A binder for this tellurite resistance TerB family protein from Betaproteobacteria faces a mixed, mostly helical surface. Leucines, valines and phenylalanines offer nonpolar area to bury, but among them lie amides, hydroxyls and charges that are costly to strip of water unless they find new partners. All structures and binding effects described here are computed, and none has been measured.

Target sequence: MSFLDSLKQSVREVTQSLNSEMKKFRSKELLQAIVAGSTMIAYSDGQVSSAEKQKLMGYVRNSEQLSVFESDKVIEAFNQNLSRFEFDATIASGEALQKIAVFKGKPEAPLIVSVCLAIANADGNLASTEQQTLEQICRALDHDIKTFL

Starting design, a 93-residue minibinder: SHHGRTLAEARALFRQQLSDIVQLKQLKITLLFNELQANILLAYNPGDKKKVRFFKDQLRITFRLQRQARDELAKVEVEAAETKAEVAALEAA

This is the structural model for those sequences.
């Protein structure tokens, strides 16, 4: 077993232990806030290509961060939010920020940012438009992006 | 030593190193997520001494894993830069 494989296993064990306890605190509102922010990230360069949609679906299927939620509900929520952005990006951005702002001042707020960061960095790169979108999300939650980088 | 690799072998090694870098960056983000989950769980369970001990233990483990991931990422990034230069040299020959 490589060092990287060993590290991945150790991280998985901590993640699974904490996720087991976190299932009591999952909510529709938390799922909606996470999906709204993640969709803003996916749309940050002005379009959602087939490649961006596949990137999101790959993350959803393999993400331990989202495993506290049911996969079909996460996928459905992403598709609904993407459809809103494709209809009108200005309206959809405002709707997304309203869903996110529900958690301003709550201990879940930085968790929302960290999941959005995970999606933005799924390929190991953080584009400047994605960073700008993350900064916008952080401001809606009264947090500083530097804490998360 | 990496001297004596063919161009094909050097390219394959470089692709593996880039994959490792992506995975390590993802692990750092997962570890931040774990830290934030532990903080949420501590905030909502202040009177439960067994749970507080457990979540604090998970935080300690998380911080250790964060250091390991950071150190390994730095190491692989250096190695990938060296392999990239090797690929360029072999392509020029």
């Amino acid at each position: 077993m490589s060092f990287l494989d060993s590290l991945k296993q150790s991280v998985r064990e901590v993640t699974q232990s904490l996720n087991s306890e976190m299932k009591k605190f999952r909510s529709k509102e938390l799922l909606q806030a996470i999906v709204a922010g993640s969709t803003m990230i996916a749309y940050s360069d002005g379009q959602v290509s087939s490649a961006e949609k596949q990137k999101l679906m790959g993350y959803v299927r393999n993400s331990e961060q989202l495993s506290v939620f049911e996969s079909d509900k996460v996928i459905e929520a992403f598709n609904q939010n993407l459809s809103r952005f494709e209809f009108d990006a200005t309206i959809a951005s405002g709707e997304a920020l309203q869903k996110i702002a529900v958690f301003k001042g709550k201990p879940e707020a930085p968790l929302i940012v960290s999941v959005c960061l995970a999606i933005a960095n799924a390929d190991g790169n953080l584009a400047s438009t994605e960073q700008q979108t993350l900064e916008q999300i952080c401001r809606a939650l009264d947090h500083d992006i530097k804490t998360f980088l | 030593s990496h001297h004596g690799r063919t161009l094909a072998e050097a390219r394959a090694l470089f692709r593996q190193q880039l994959s490792d870098i992506v995975q390590l960056k993802q692990l750092k983000i997962t570890l931040l997520f774990n830290e934030l989950q532990a903080n949420i769980l501590l905030a909502y369970n202040p009177g439960d001494k067994k749970k507080v001990r457990f979540f604090k233990d998970q935080l300690r483990i998380t911080f250790r894993l964060q250091r390991q991931a950071r150190d390994e990422l730095a190491k692989v990034e250096v190695e990938a830069a060296e392999t990239k230069a090797e690929v360029a040299a072999l392509e020029a020959a």

The binder lays helix 1 along the site, with helix 2 covering one edge. All mutations are in the binder, and each mutant is built from and compared with the current lead, initially the starting design.

## Mutant 1: Q23V/L27Y

Q23V/L27Y leaves predicted affinity about unchanged, and neither mutation is kept. Valine gives up the glutamine's packing on target L4 and its hydrogen bond to K8. Tyrosine still meets target L7 and K8 but not V11, so these lost contacts appear dispensable.

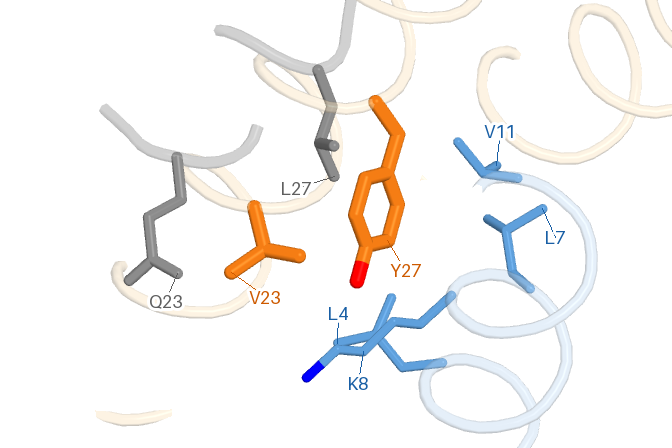
Q23V/L27Y beside target L4, L7, K8 and V11, with old side chains gray, new ones orange and target residues blue. Only one of the repeated predictions is pictured each time, with dashes for its possible hydrogen bonds; only those that persist from model to model count as bonds in the text.

## Mutant 2: L41F/F55Q

Predicted binding is weaker with L41F/F55Q, which is discarded. Binder L41 fits against target E21, M22 and F25, whereas the rigid phenylalanine reaches only F25. Glutamine at 55 merely grazes target L18 and E21, where the ring had rested on E21. Either loss of packing could be responsible.

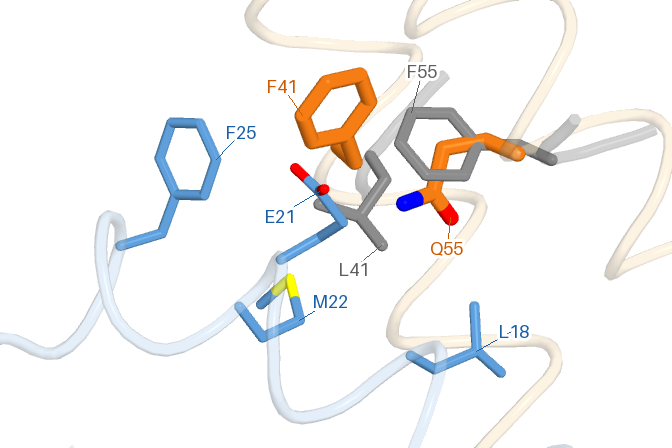
L41F/F55Q with target L18, E21, M22 and F25.

## Mutant 3: L32I/A43N

L32I/A43N makes little predicted difference and is not adopted. Isoleucine, branched closer to the backbone, loses target S114 and only brushes F148, while asparagine leaves target P107. Binder L36 picks up F148, perhaps compensating, although it loses target L111.

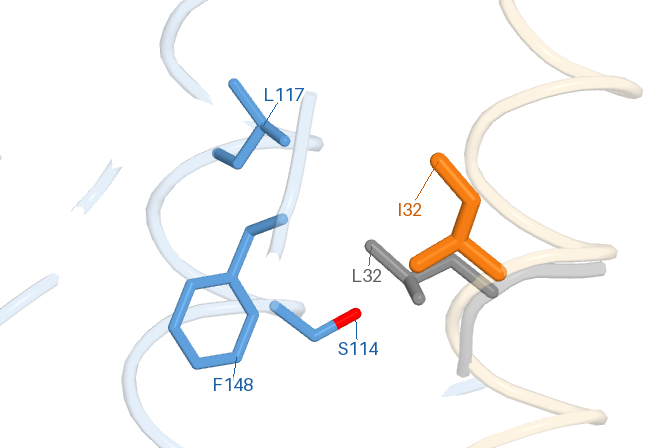
L32I near target S114, L117 and F148.

## Mutant 4: L18K/Y44K

L18K/Y44K brings a predicted gain and becomes the current lead. Binder Y44 lay on target F25, P107 and E108, donating a hydrogen bond to E108. Lysine keeps F25 against its aliphatic stem and forms a salt bridge with E108. That pairing may help, but binder position 18 changes too, and although it makes no steady contact in either form, its share cannot be separated.

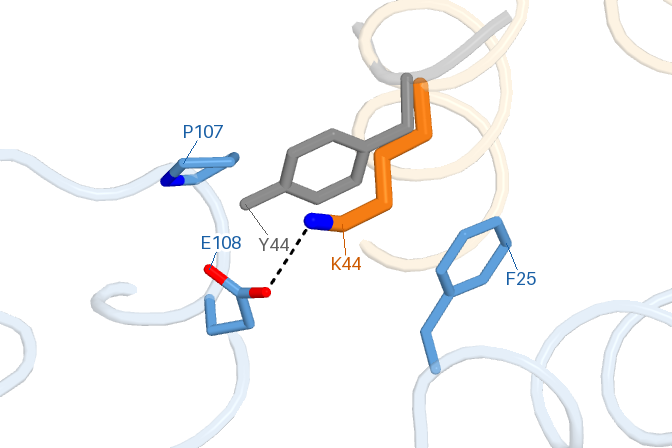
Y44K with target F25, P107 and E108.

## Mutant 5: I29A/F33W

For I29A/F33W, predicted affinity is lower, so the lead stands. Tryptophan retains the phenylalanine's contacts with target Q65, L111 and V115, reaches I34 and V68, and donates a hydrogen bond to N19. Alanine gains a backbone hydrogen bond to target Q65 but surrenders L117 and N121, keeping A118. Lost packing at 29 may outweigh what the larger ring adds.

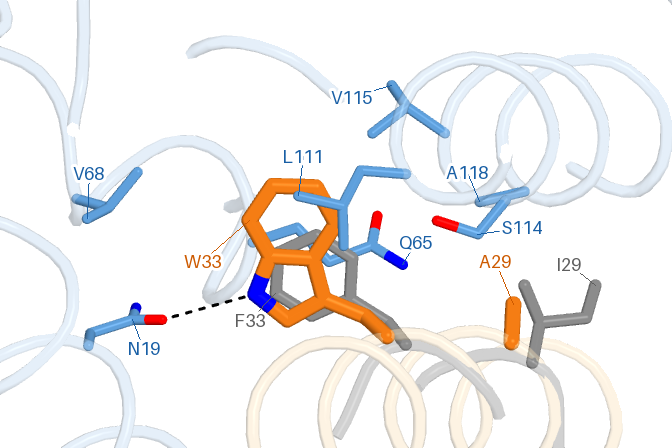
I29A/F33W among target N19, Q65, V68, L111, V115 and A118.

## Mutant 6: Q58R/I61E

Q58R/I61E is level with the current lead by the score and is set aside. Arginine still lies against target L18, and glutamate against V14. Their methylene groups can probably supply this edge packing while the charged tips stay in water.

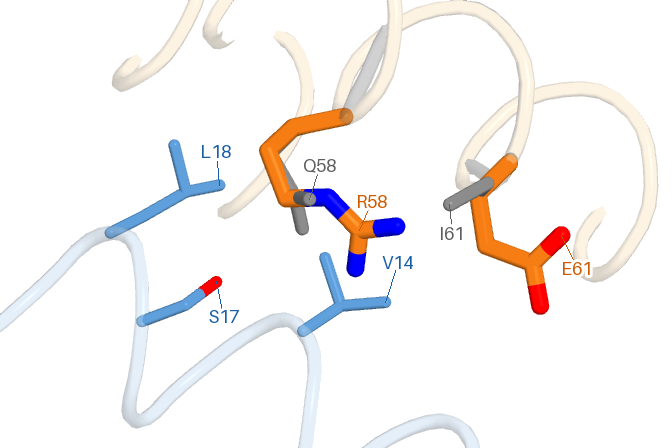
Q58R/I61E beside target V14, S17 and L18.

## Mutant 7: F33S/Q58H

A predicted loss follows F33S/Q58H, and both mutations are dropped. Serine forms a hydrogen bond to target S114 but vacates the space against Q65, L111 and V115. Since histidine preserves the contact with target L18 and adds V14, removal of the aromatic ring at 33 is the likelier cause.

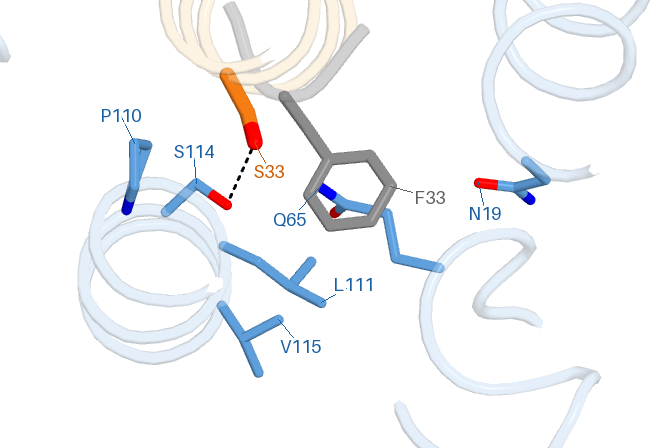
F33S with target Q65, L111, S114 and V115.

## Mutant 8: F33Y/L65F

With F33Y/L65F, predicted binding holds steady and the lead is unchanged. Tyrosine keeps the phenylalanine's packing and adds hydrogen bonds to target N19 and the Q65 backbone, which may only repay the cost of desolvating its hydroxyl. Binder F65 covers target L7, S10 and V11 as leucine did.

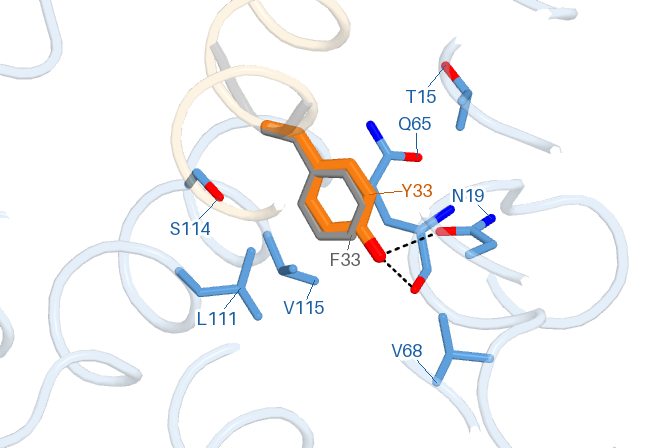
F33Y among target N19, Q65, L111 and V115.

## Mutant 9: P46K/Q58K

Predicted affinity is far lower for P46K/Q58K, which is rejected. No reliable binding geometry emerges, so contacts cannot explain the result. Binder Q58 had touched target L18, but arginine was tolerated in its place. Suspicion therefore falls on binder P46, which has no steady target contact but may stiffen the loop between the helices.

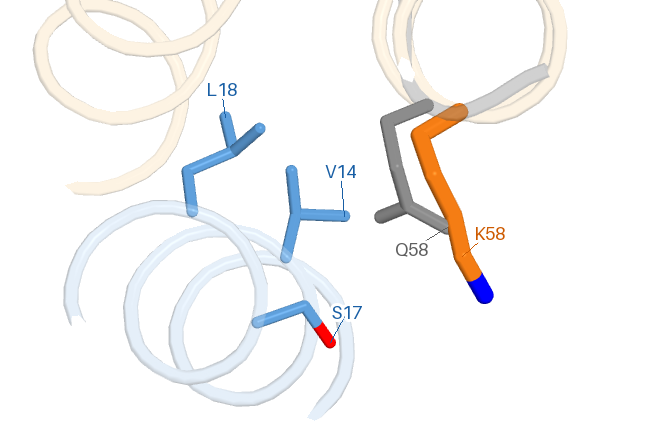
Q58K, overlaid on the earlier design's pose, near target V14, S17 and L18.

## Mutant 10: L24V/E72L

L24V/E72L yields no clear predicted change and is not retained. The shorter valine largely withdraws from target L4, while leucine at 72 keeps the glutamate's contact with F3 and adds L4. One nonpolar contact may simply replace another.

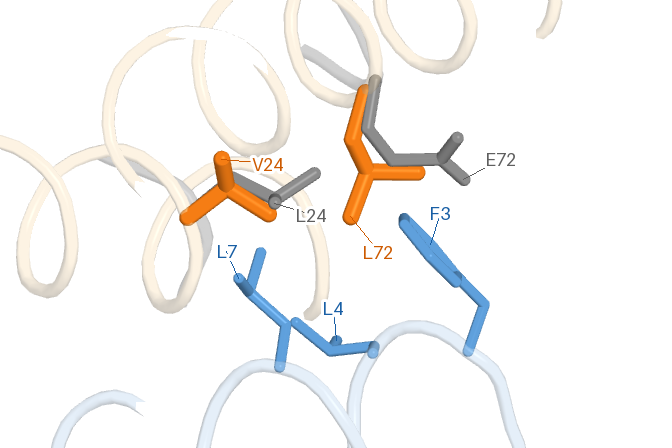
L24V/E72L with target F3, L4 and L7.

## Mutant 11: L27F/I29L

L27F/I29L causes a large predicted loss and is abandoned. The model cannot place this mutant with confidence. In the lead, binder L27 sits on target L7, K8 and V11, and I29 on the L117 and A118 patch. Position 27 accepted tyrosine earlier, hinting that the altered branching at 29 is the trouble, though neither mutation is tested alone.

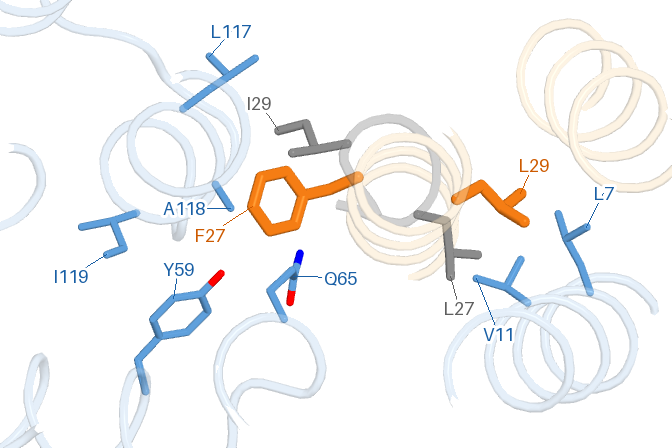
L27F/I29L, superimposed on the earlier design's pose, with target L7, V11, L117 and A118.

## Mutant 12: K25F/F33W

Predicted binding is much weaker for K25F/F33W, and the lead stays. Its placement is too uncertain to assign contacts. Binder K25 had hydrogen-bonded to the backbone of target G124, which a phenylalanine side chain cannot do. Tryptophan at 33 docked in mutant 5, making K25F the more plausible culprit.

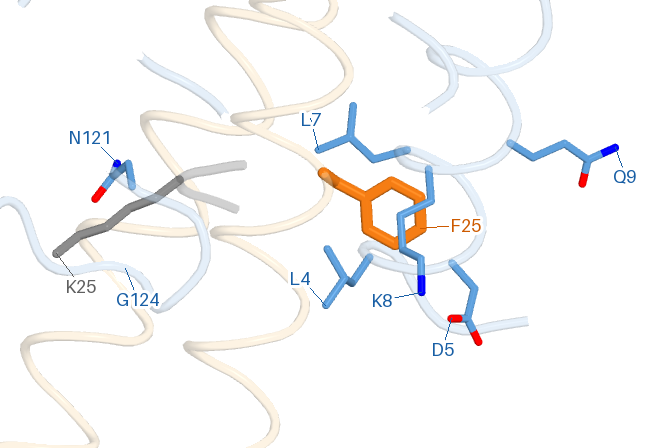
K25F, laid onto the earlier design's pose, near target L4, K8, N121 and G124.

## Mutant 13: K44Y/A69L

K44Y/A69L is inferior by the score and is not kept. Tyrosine recovers its original contacts at the expense of the salt bridge to target E108, and leucine presses more fully on target L7 than alanine did. Binder K25 and Q26 also lose hydrogen bonds to the backbone of target G124, A118 and N121, though Q26 finds A122. The result fits a preference for lysine over tyrosine at 44, but A69L could contribute.

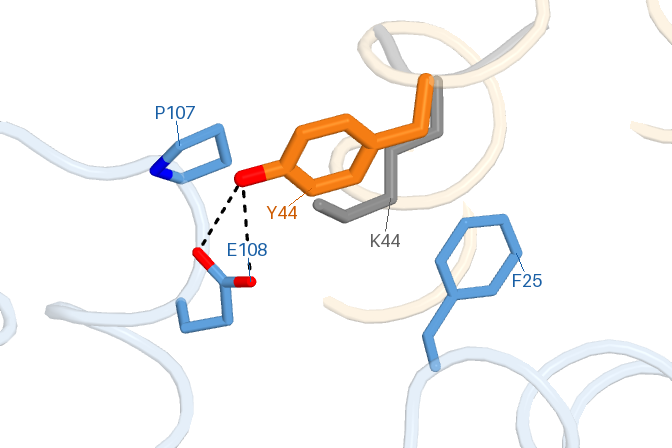
K44Y with target F25, P107 and E108.

## Mutant 14: K51L/F54W

Predicted affinity scarcely moves with K51L/F54W, so neither mutation goes forward. Leucine removes both a salt bridge to target E21 and a like-charge approach to target K24. Tryptophan lies on target S17 and E21, where phenylalanine only skimmed S17. These effects may cancel.

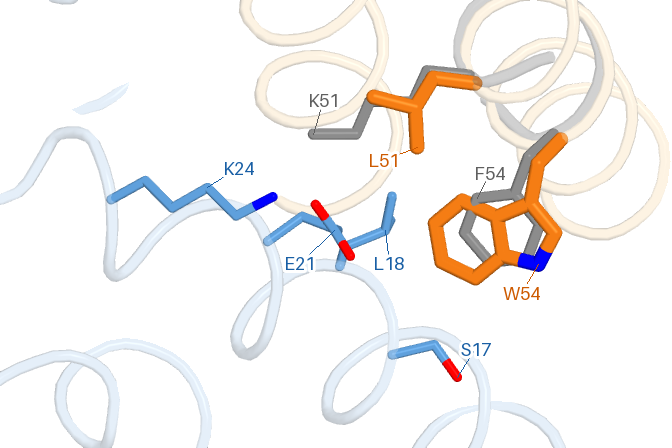
K51L/F54W beside target S17, E21 and K24.

## Mutant 15: Q26L/N34Y

Q26L/N34Y gives weaker predicted binding and is discarded. Leucine touches target N121 and A122 but cannot replace the glutamine's hydrogen bonds to the A118 and N121 backbone. Tyrosine trades the asparagine's hydrogen bond to target T15 and packing on V14 for hydrogen bonds to N19 and the E64 and Q65 backbone. The new interactions apparently fail to repay the loss of the two well-placed amides.

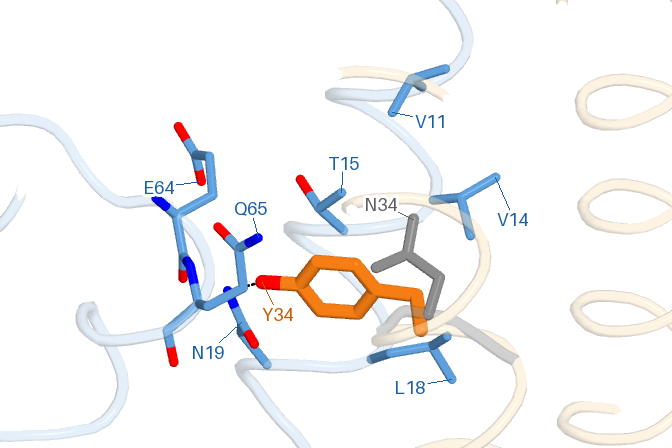
N34Y among target V14, T15, L18, N19, E64 and Q65.

## Mutant 16: F33W/L36T

F33W/L36T is superior by the score and becomes the current lead. Tryptophan again extends the phenylalanine's packing to target I34 and V68 and hydrogen-bonds to N19, now also meeting S114. The smaller threonine preserves the leucine's contacts with target P110 and L111. Binder I29 gains packing and a backbone hydrogen bond at target S114, while the K44 salt bridge disappears.

The indole plausibly fills the site better when binder I29 and K25 are intact. Threonine, about one helical turn away, may make room for it, so the credit belongs to the pair.

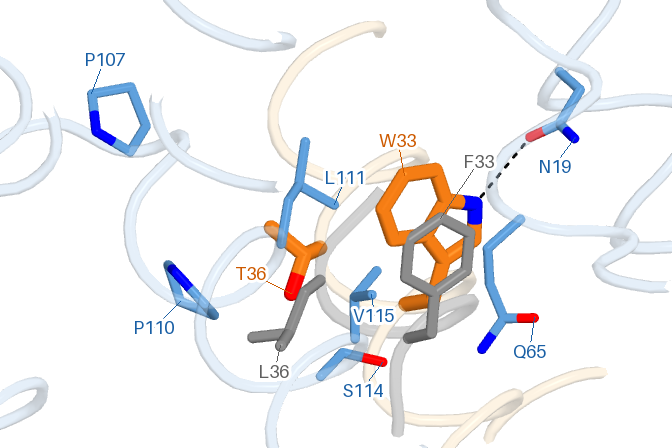
F33W/L36T with target N19, Q65, P110, L111, S114 and V115.

## Mutant 17: I40F/K44A

I40F/K44A is neutral for predicted binding and is not adopted. Phenylalanine keeps the isoleucine's contacts with target M22, P107, E108 and L111 and adds F25, which alanine at 44 also still touches. With its salt bridge already absent, the lysine may have little left to contribute, or the new ring may offset its removal.

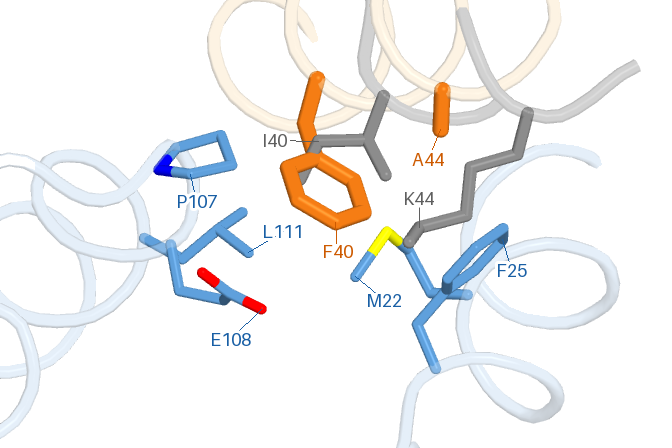
I40F/K44A among target M22, F25, P107, E108 and L111.

## Mutant 18: T36G/F55V

Predicted affinity is lower with T36G/F55V, and the lead is retained. Glycine loses target P110, hardly reaches L111 and may loosen the helix, while binder I29, L32 and W33 all lose interactions with target S114. Valine is too short to keep the phenylalanine's contacts with target L18 and E21. Both mutations remove packing, and either could account for the loss.

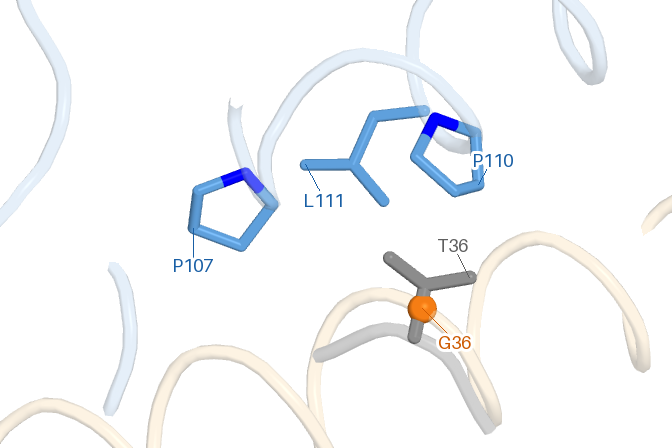
T36G near target P107, P110 and L111.

## What the target wants

The best design is mutant 16, which carries L18K/F33W/L36T/Y44K. It is far superior to the start by the score, and its interface is predicted with confidence.

Final sequence: SHHGRTLAEARALFRQQKSDIVQLKQLKITLLWNETQANILLAKNPGDKKKVRFFKDQLRITFRLQRQARDELAKVEVEAAETKAEVAALEAA

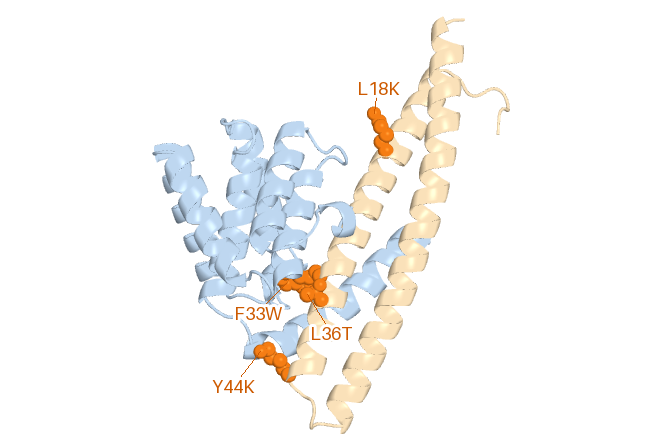
The final complex, with the target pale blue, the binder pale orange and side chains that differ from the start as orange spheres.

Because mutations come in pairs, preferences at single positions are inferences. The predictions favor an interface carried by helix 1, centered on a large aromatic at binder position 33. The best result pairs tryptophan there, packed against target L111 and V115 and hydrogen-bonded to N19, with threonine at 36. Around this center, they favor isoleucine at 29 against target L117 and A118, a bulky nonpolar residue at 40, leucine at 41 against target M22 and F25, and phenylalanine at 55 over target L18 and E21.

Polar groups are favored where they have partners: binder K25 and Q26 at the target backbone from A118 to G124, and binder N34 at target T15. Lysine appears preferable to tyrosine at 44, although its salt bridge does not persist. Binder positions 23, 24, 32, 43, 51, 54, 61, 65 and 72 tolerate the substitutions tried.

The predictions argue against shrinking binder positions 29, 33 or 55, placing glycine at 36, replacing the hydrogen-bonding side chains at 25 and 26 with nonpolar ones, or disturbing the loop proline at 46. Even the conservative-looking pair L27F/I29L brings a large predicted loss, suggesting that shape matters here as much as hydrophobicity.